# Engineering an antibody Fv against a bacterial DUF1653 domain-containing protein

Target sequence: MSMKTGLYRHYKGKDYFVFQIAHHSETHEPLVVYRCLYGDYSWWVRPMDMFTESVELAGESIARFRFVRELDEQEIRQYAAPAVGDGALE

Starting Fv, numbered sequentially along each chain: VH: EVQLVQSGAEVKKPGASVKVSCKASGYTFTSSAMHWVRQAPGQGLEWIGGINAYFRKTFYRRKFQGRVTMTADTSTSTVYMELSSLRSEDTAVYYCARNKHGHNFIAYWGQGTLVTVSS VL: DVQVTQSPSSLSASVGDRVTITCRSSESIDDDEHQNMLSWYLHKPGKAPQLLIYEISNRASGVPDRFSGSGSGTDFTLTISSLQPEDFATYYCQQTLGNYSTFGQGTKVEIK

Predicted structure:
């Protein structure tokens, strides 16, 4: 079981950066670590099976998050850079 | 504490431009969006647009597209809103406002800047 | 553009009354994108707006428990269970959809 890191598009059109696969420390469940490329550019985790699942729209089965492309080194540095903010040290 | 301090009141003639500044303090300048919202006399709050300074992205309400420009100077933690081709209808109090970190709702507001457009 | 409509535009009420304000959006809100949310603000003349409710139903810090928010999909409600003298103000809902935000037109709550 593997999935590519890089640019993904949610079926409603918003873009996300998939940075890494992590594992839950207790259950070892694989978790997708990803970032909104819009709004507040916040970081999220989602179980891999939920991230990679399909949804039904108008009788069609489509990916919840569709892989768009891999990112080059410069893009990765930009999108993976930590958001420097007032909540980062909590 | 987060503070947003705006530039002072402006009086402008129709056809001119105005540039309002908003200096942030009490936090590290972040990827959270900064918004501009105005209120004309007797009217409700009107979202003009926003800027994400880190990703250098701007987003404007369609009504203001072509007349508004938002910029940021990260070295001074300051964002700017410039509105051109002013009309009397642009007379309003202009607020800068900022999302709460990690969320998509406004939590911090500047004190407001009155812009008066009159002949 | 997302359109957000508040109802009513104004109302008159007495101290102690239960007040209900509704907000309807042209775009359904869900959590899947993490950035499609609704909030409520209070605004008094001469002051900056004040956050009351974030993420549909969460009270902001320092907001009394007489304020509550509810709703889903396109229909949302702010309730003031027992109106107090300091609650006479204009109330706004705000929907954020991605990078764009829309305020409702406002609801002015006046003393009867």
């Amino acid at each position: 079981m593997s999935m590519k890191t890089g640019l993904y598009r949610h079926y409603k059109g918003k873009d996300y950066f998939v940075f890494q696969i992590a594992h839950h420390s207790e259950t070892h469940e694989p978790l997708v670590v990803y970032r909104c490329l819009y709004g507040d550019y916040s970081w999220w985790v989602r179980p891999m099976d939920m991230f990679t699942e399909s949804v039904e729209l108008a009788g069609e089965s489509i990916a919840r998050f569709r892989f768009v492309r891999e990112l080059d080194e410069q893009e990765i540095r930009q999108y993976a850079a930590p958001a420097v903010g007032d909540g980062a040290l909590e | 504490e987060v503070q947003l301090v705006q530039s002072g009141a402006e009086v402008k003639k129709p056809g001119a431009s105005v540039k309002v500044s908003c200096k942030a303090s009490g936090y590290t300048f972040t990827s959270s969006a900064m918004h501009w919202v105005r209120q004309a006399p007797g009217q409700g709050l009107e979202w003009i647009g926003g800027i994400n300074a880190y990703f250098r992205k701007t987003f404007y309400r369609r009504k203001f597209q072509g007349r508004v420009t938002m910029t940021a100077d990260t070295s001074t933690s300051t964002v700017y809103m410039e509105l051109s081709s002013l009309r009397s209808e642009d007379t309003a109090v202009y607020y800068c406002a900022r999302n709460k970190h990690g969320h998509n709702f406004i939590a911090y507001w500047g004190q407001g800047t009155l812009v008066t457009v009159s002949s | 553009d997302v359109q957000v409509t508040q109802s009513p535009s104004s109302l008159s009420a007495s101290v102690g009354d239960r007040v209900t304000i509704t907000c309807r959006s042209s775009e359904s809100i869900d959590d899947d994108e993490h950035q499609n949310m609704l909030s409520w603000y209070l605004h008094k003349p001469g002051k900056a707006p004040q956050l009351l409710i974030y993420e549909i139903s969460n009270r902001a810090s320092g907001v009394p428990d007489r304020f509550s928010g509810s709703g889903s999909g396109t229909d949302f409600t702010l309730t003031i269970s027992s109106l107090q003298p300091e609650d006479f103000a204009t109330y706004y809902c705000q929907q954020t959809l991605g990078n764009y935000s829309t305020f409702g037109q406002g609801t002015k709550v006046e003393i009867k």

Every structure here is modeled, and every verdict on binding is a prediction drawn from the modeled interface rather than a measurement.

## Light CDR1 and the surrounding loops

Candidate 1 combines heavy S31N, F55Y and H103Y with light E33A. Heavy Ser31 grazes the target, heavy Phe55 rests on target Tyr41, Gln78 and Tyr79, and the heavy His103 backbone hydrogen-bonds to target Asp40. Light Glu33 forms a salt bridge with target Lys14 and contacts target His10, Lys12, Tyr16 and Tyr38.

According to the model, these mutations likely diminish binding. No reliable pose emerges, so the lost salt bridge is only one possible cause. The starting design remains the template, the best design so far.

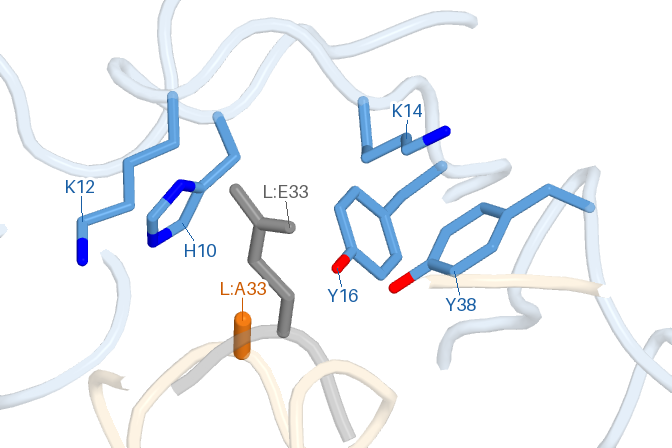
Light E33A near target His10, Lys12 and Lys14, with the old side chain gray, the new one orange and target residues blue. These views use one predicted model apiece and draw its polar contacts as dashes; the description keeps to bonds found in a majority of the models.

Candidate 2 carries light D32L and G98Y. Light Asp32 forms salt bridges with target Arg46 and Arg64 and hydrogen-bonds to target His10, while light Gly98 skirts target Lys14, Tyr38 and Gly39.

In this variant, predicted binding is weaker than in the template. The pose is uncertain, but leucine cannot pair with arginine, and tyrosine may crowd the glycine site.

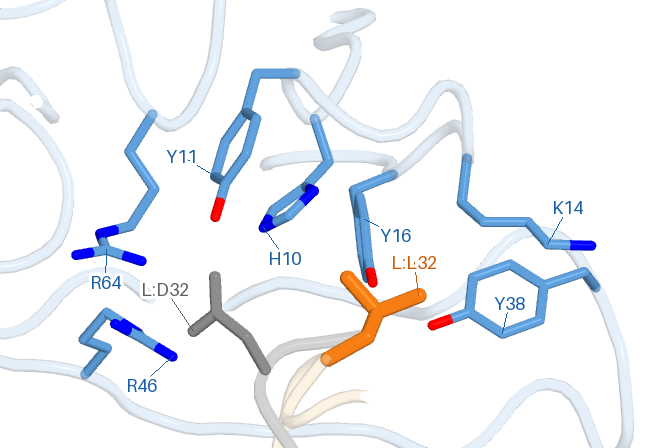
Light D32L near target His10, Arg46 and Arg64.

Candidate 3 makes one mutation, light Q35I. The glutamine lies against target Tyr38 and hydrogen-bonds to target Ser42.

Predicted affinity worsens. Isoleucine cannot make that side-chain hydrogen bond, which may matter in this version of the loop, although no dependable pose shows what it does instead.

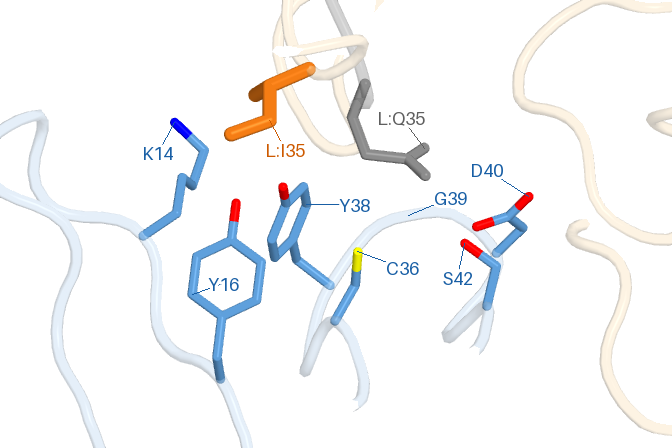
Light Q35I, laid onto the earlier pose, near target Tyr38 and Ser42.

Candidate 4 pairs heavy F29L with light D32L. Heavy Phe29 only brushes target Val84, whereas light Asp32 engages target His10, Arg46 and Arg64.

Should the binder carry both, its affinity is expected to fall. The new contacts are unresolved. Two weaker candidates now share light D32L, which casts suspicion on leucine at this polar site without isolating it.

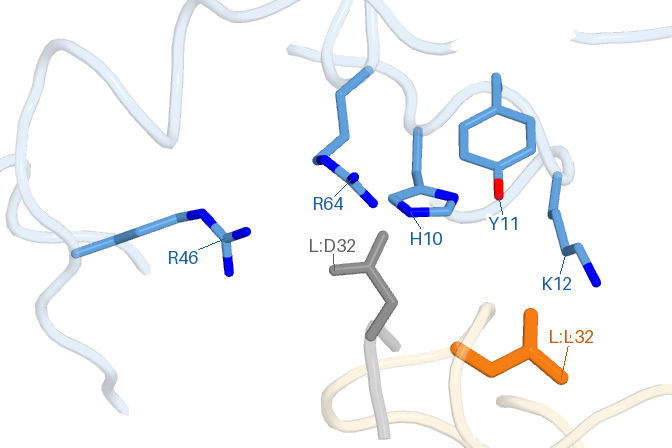
Light D32L beside target His10, Lys12, Arg46 and Arg64.

Candidate 5 introduces light D32K and H34R. Light Asp32 pairs with target Arg46 and Arg64, and light His34 nestles against target Tyr34, Cys36 and Trp44, hydrogen-bonding to the tyrosine.

The model suggests that the pair diminishes binding. It offers no trustworthy pose, but positive charges placed near the target's arginines could be repelled.

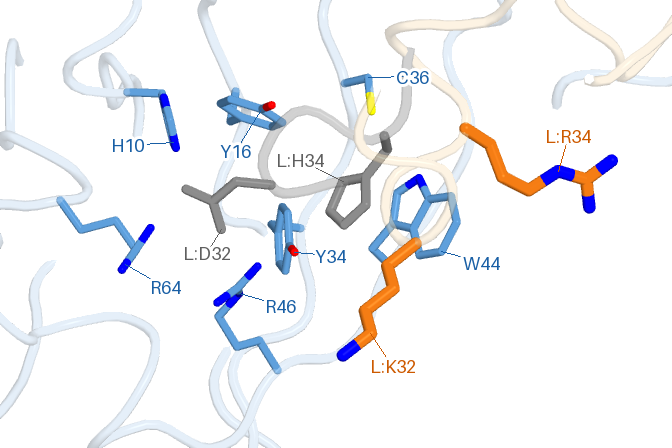
Light H34R and D32K near target Tyr34, Trp44, Arg46 and Arg64.

Candidate 6 carries heavy T28A and F55N. Heavy Thr28 skims target Val84 and Gly85, and heavy Phe55 lies against target Tyr41, Gln78 and Tyr79.

This variant is predicted to bind more weakly than the template. Its placement is uncertain, though a small amide would plausibly be a poor substitute for a ring packed among tyrosines.

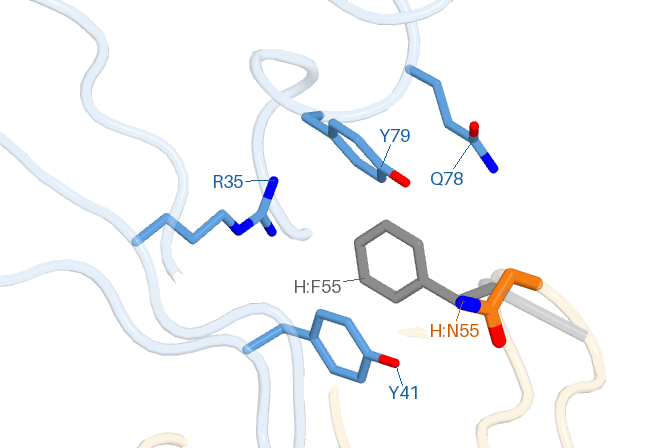
Heavy F55N, laid onto the earlier pose, near target Tyr41, Gln78 and Tyr79.

Candidate 7 introduces light N36D, at a residue with no steady target contact.

Predicted affinity improves, and this becomes the template. The aspartate has no steady contact either, but light Asp30 now packs against target Lys12 and light His34 hydrogen-bonds to target Arg46. Heavy His103 loses its bond to target Asp40. The added negative charge may help settle the loop against this basic patch.

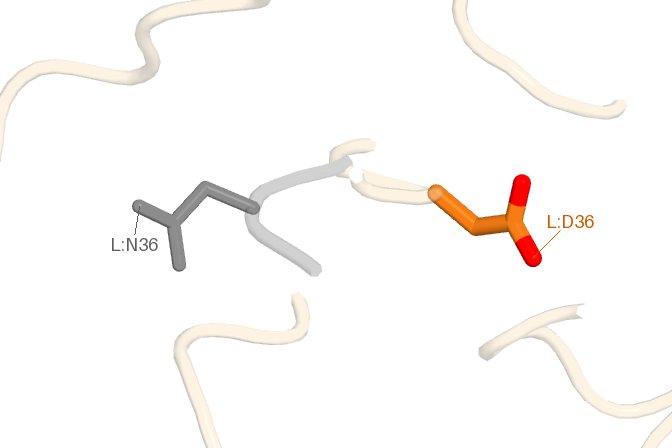
Light N36D, with the old binder laid onto the new pose and no target residue close enough to draw.

Candidate 8 combines heavy G102D with light G98L. Heavy Gly102 grazes target Asp40 and Ser42, and light Gly98 grazes target Lys14, Tyr38 and Gly39.

With both mutations, affinity is expected to fall sharply. No clear pose results. Repulsion from target Asp40, crowding and loss of glycine's backbone freedom are all possible causes.

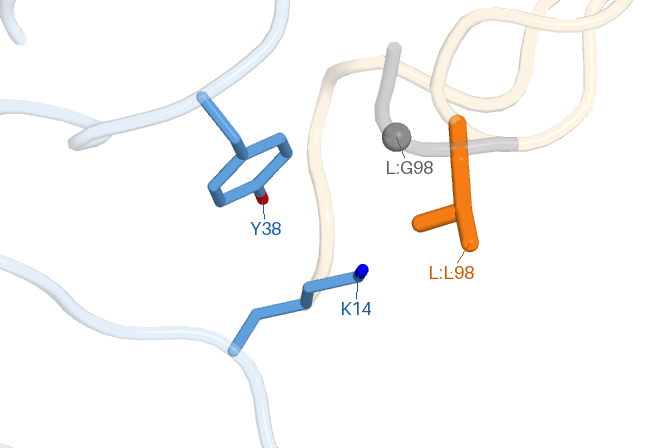
Light G98L near target Lys14 and Tyr38.

## Light CDR1 at the target's basic patch

Candidate 9 joins light E33D and Q35I. In the template, light Glu33 contacts target His10 and Tyr16 and forms a salt bridge with target Lys14. Light Gln35 rests on target Tyr38.

According to the model, the pair likely enhances binding, and both are kept. Light Asp33 hydrogen-bonds to target His10, and light Ile35 packs against target His10, Lys12 and Lys14. Heavy Asn52, Phe55 and His101 gain contacts, while salt bridges from light Asp30 to target Lys12 and heavy Lys100 to target Glu90 disappear. Since light Q35I alone fares worse in the starting design, isoleucine probably suits this site only alongside light Asp33, Asp36 or both.

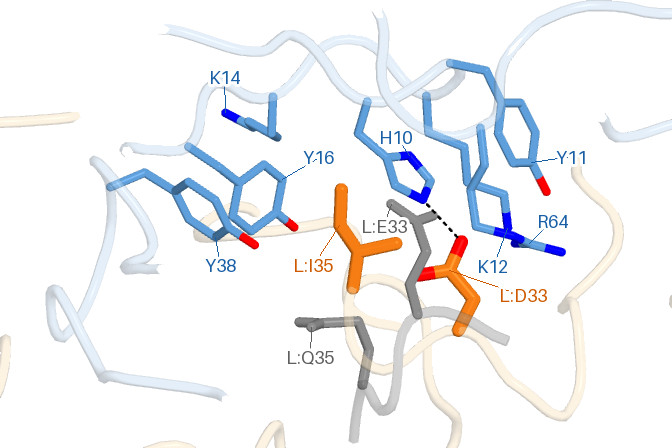
Light E33D and Q35I near target His10, Lys12 and Lys14, with the old binder laid onto the new pose.

Candidate 10 makes light I29V and D32N. Light Ile29 brushes target Lys12, and light Asp32 by now scarcely reaches target Arg46 and Arg64.

Modeled binding is stronger than in the template, which this variant replaces. Light Val29 remains peripheral, the light Asn32 backbone hydrogen-bonds to target Arg46, and light His34 gains packing against target Tyr34. Heavy His101 and Gly102 lose contacts with target Asp40. With its salt bridges already gone, the charge at light position 32 appears dispensable, although neither mutation is tested alone.

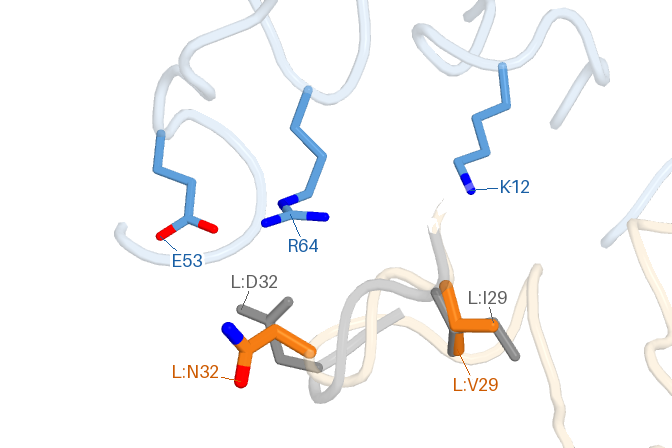
Light D32N and I29V near target Lys12, Glu53 and Arg64.

Candidate 11 is the reversion light D36N. In the current template, light Asp36 forms a salt bridge with target Lys12.

Predicted affinity worsens greatly, so the aspartate stays. The variant has no reliable pose, but the two side chains are nearly the same size, which points to charge as the important property.

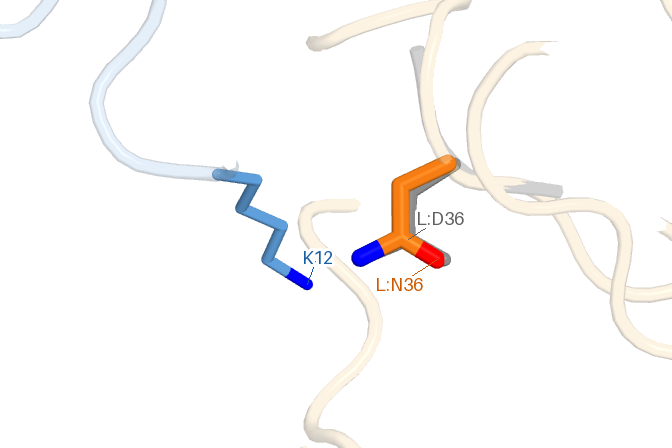
Light D36N, laid onto the earlier pose, near target Lys12.

## The heavy loops and light CDR3

Candidate 12 carries heavy S32H and light M37V. Heavy Ser32 just reaches target Asp40, and light Met37 has no consistent target contact.

Should the binder carry both, its computed affinity falls steeply. Heavy His32 packs against target Asp40, and light Val37 still lacks a steady contact. Hydrogen bonds vanish between heavy Ala33 and target Asp40, heavy Asn52 and target Gly39, and light Asn99 and target Lys14. One of the mutations may disturb how the loops are supported.

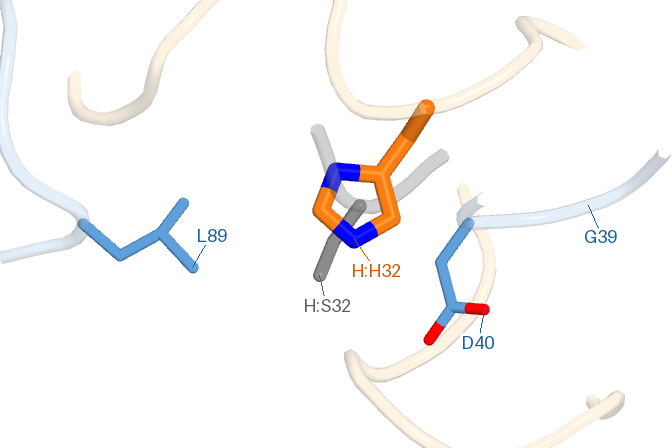
Heavy S32H near target Gly39, Asp40 and Leu89.

Candidate 13 combines heavy S32H and K57H with light N99D and Y100D. Heavy Ser32, heavy Lys57 and light Tyr100 graze target Asp40, Tyr41 and Lys14, respectively. Light Asn99 hydrogen-bonds to target Lys14 and rests on target Tyr38.

The model indicates that this set likely enhances binding, and it becomes the template. Heavy His32 packs against target Asp40, and heavy His57 against target Tyr38 and Tyr41. Light Asp99 forms a salt bridge with target Lys14 and hydrogen-bonds to the target Gly39 backbone, while light Asp100 has no steady contact. The new packing and charge pairing may both contribute. Because heavy His32 is tolerated here, light M37V is the likelier liability in candidate 12.

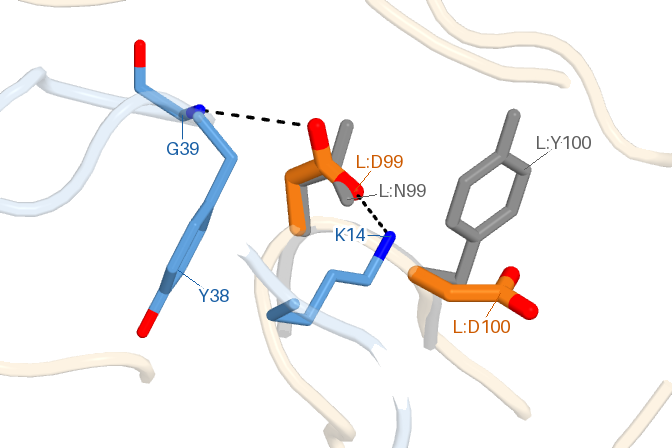
Light N99D and Y100D near target Lys14, Tyr38 and Gly39.

Candidate 14 pairs heavy N52R with light D36N. Heavy Asn52 hydrogen-bonds to the target Gly39 backbone and lies against target Tyr41, while light Asp36 pairs with target Lys12.

In this variant, predicted binding is far weaker than in the template. Heavy Arg52 keeps the asparagine's contacts and also reaches target Tyr38, but light Asn36 loses the salt bridge, and heavy Ala33 loses its hold on target Gly39 and Asp40. Given candidate 11, light D36N could explain the drop, leaving the arginine's own effect unknown.

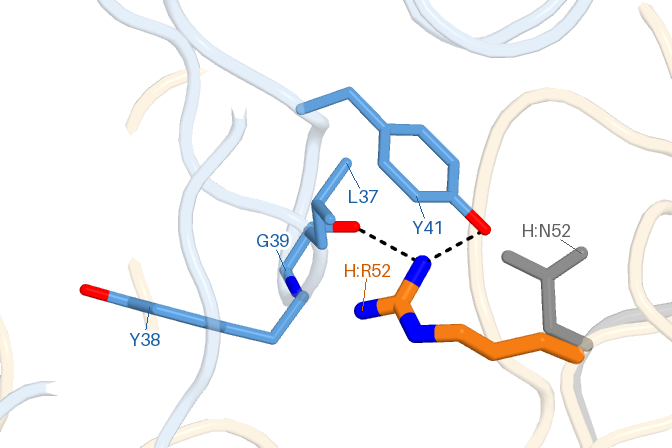
Heavy N52R near target Tyr38, Gly39 and Tyr41, with the old binder laid onto the new pose.

Candidate 15 carries heavy H101R and light D99N. Heavy His101 packs against target Glu90 and bonds to it through its backbone. Light Asp99 engages target Lys14, Tyr38 and Gly39.

Predicted affinity worsens greatly. Heavy Arg101 bonds instead to the target Gly85 backbone, and light Asn99 retains target Tyr38 and Gly39 but loses the salt bridge. Heavy Ala33 again loses its contacts. The missing charge pair and the shifted heavy loops may share responsibility.

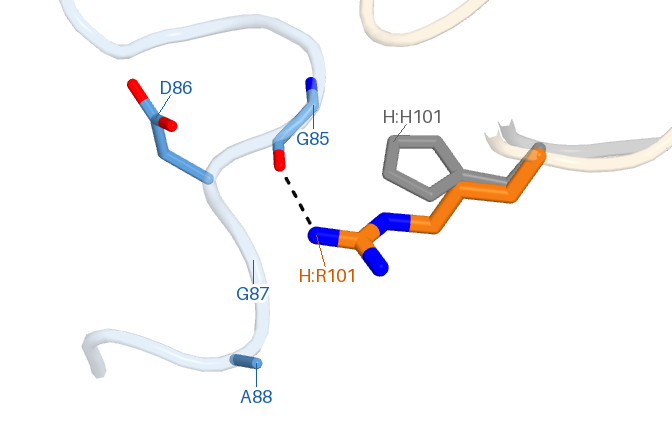
Heavy H101R near target Gly85 and Asp86, with the old binder laid onto the new pose.

## The whole interface

Candidate 13 is the best design, with a confidently modeled interface and far better predicted binding than the start. It carries heavy S32H and K57H, and light I29V, D32N, E33D, Q35I, N36D, N99D and Y100D.

Final sequence: VH: EVQLVQSGAEVKKPGASVKVSCKASGYTFTSHAMHWVRQAPGQGLEWIGGINAYFRHTFYRRKFQGRVTMTADTSTSTVYMELSSLRSEDTAVYYCARNKHGHNFIAYWGQGTLVTVSS VL: DVQVTQSPSSLSASVGDRVTITCRSSESVDDNDHIDMLSWYLHKPGKAPQLLIYEISNRASGVPDRFSGSGSGTDFTLTISSLQPEDFATYYCQQTLGDDSTFGQGTKVEIK

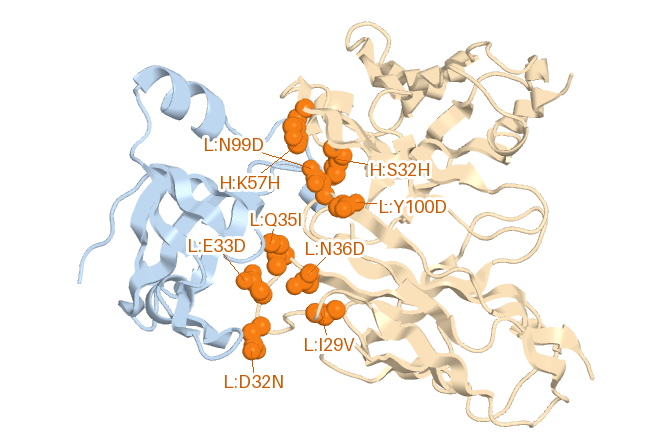
The final complex, with the target pale blue, the binder pale orange and side chains that differ from the start as orange spheres.

The predictions favor aspartates facing the target's basic residues. The best-supported case is light Asp36 at target Lys12, followed by light Asp99 at target Lys14. Light Asp30 and Asp33 also pair with target Arg64. Nearby, light Ile35 supplies nonpolar packing, and the light His34 ring sits among target Tyr16, Tyr34 and Trp44.

On the heavy chain, the favored design sets the rings of His32, Phe55 and His57 around the target's Tyr38 to Tyr41 loop. Heavy Ala33 and Asn52 hydrogen-bond to that loop, and heavy Arg98 pairs with target Glu90.

The predictions argue most clearly against neutralizing light Asp36. On evidence from combined mutations only, they also discourage leucine or lysine at light position 32, arginine at light 34 or heavy 101, valine at light 37, and replacing light Gly98, heavy Gly102 or heavy Phe55.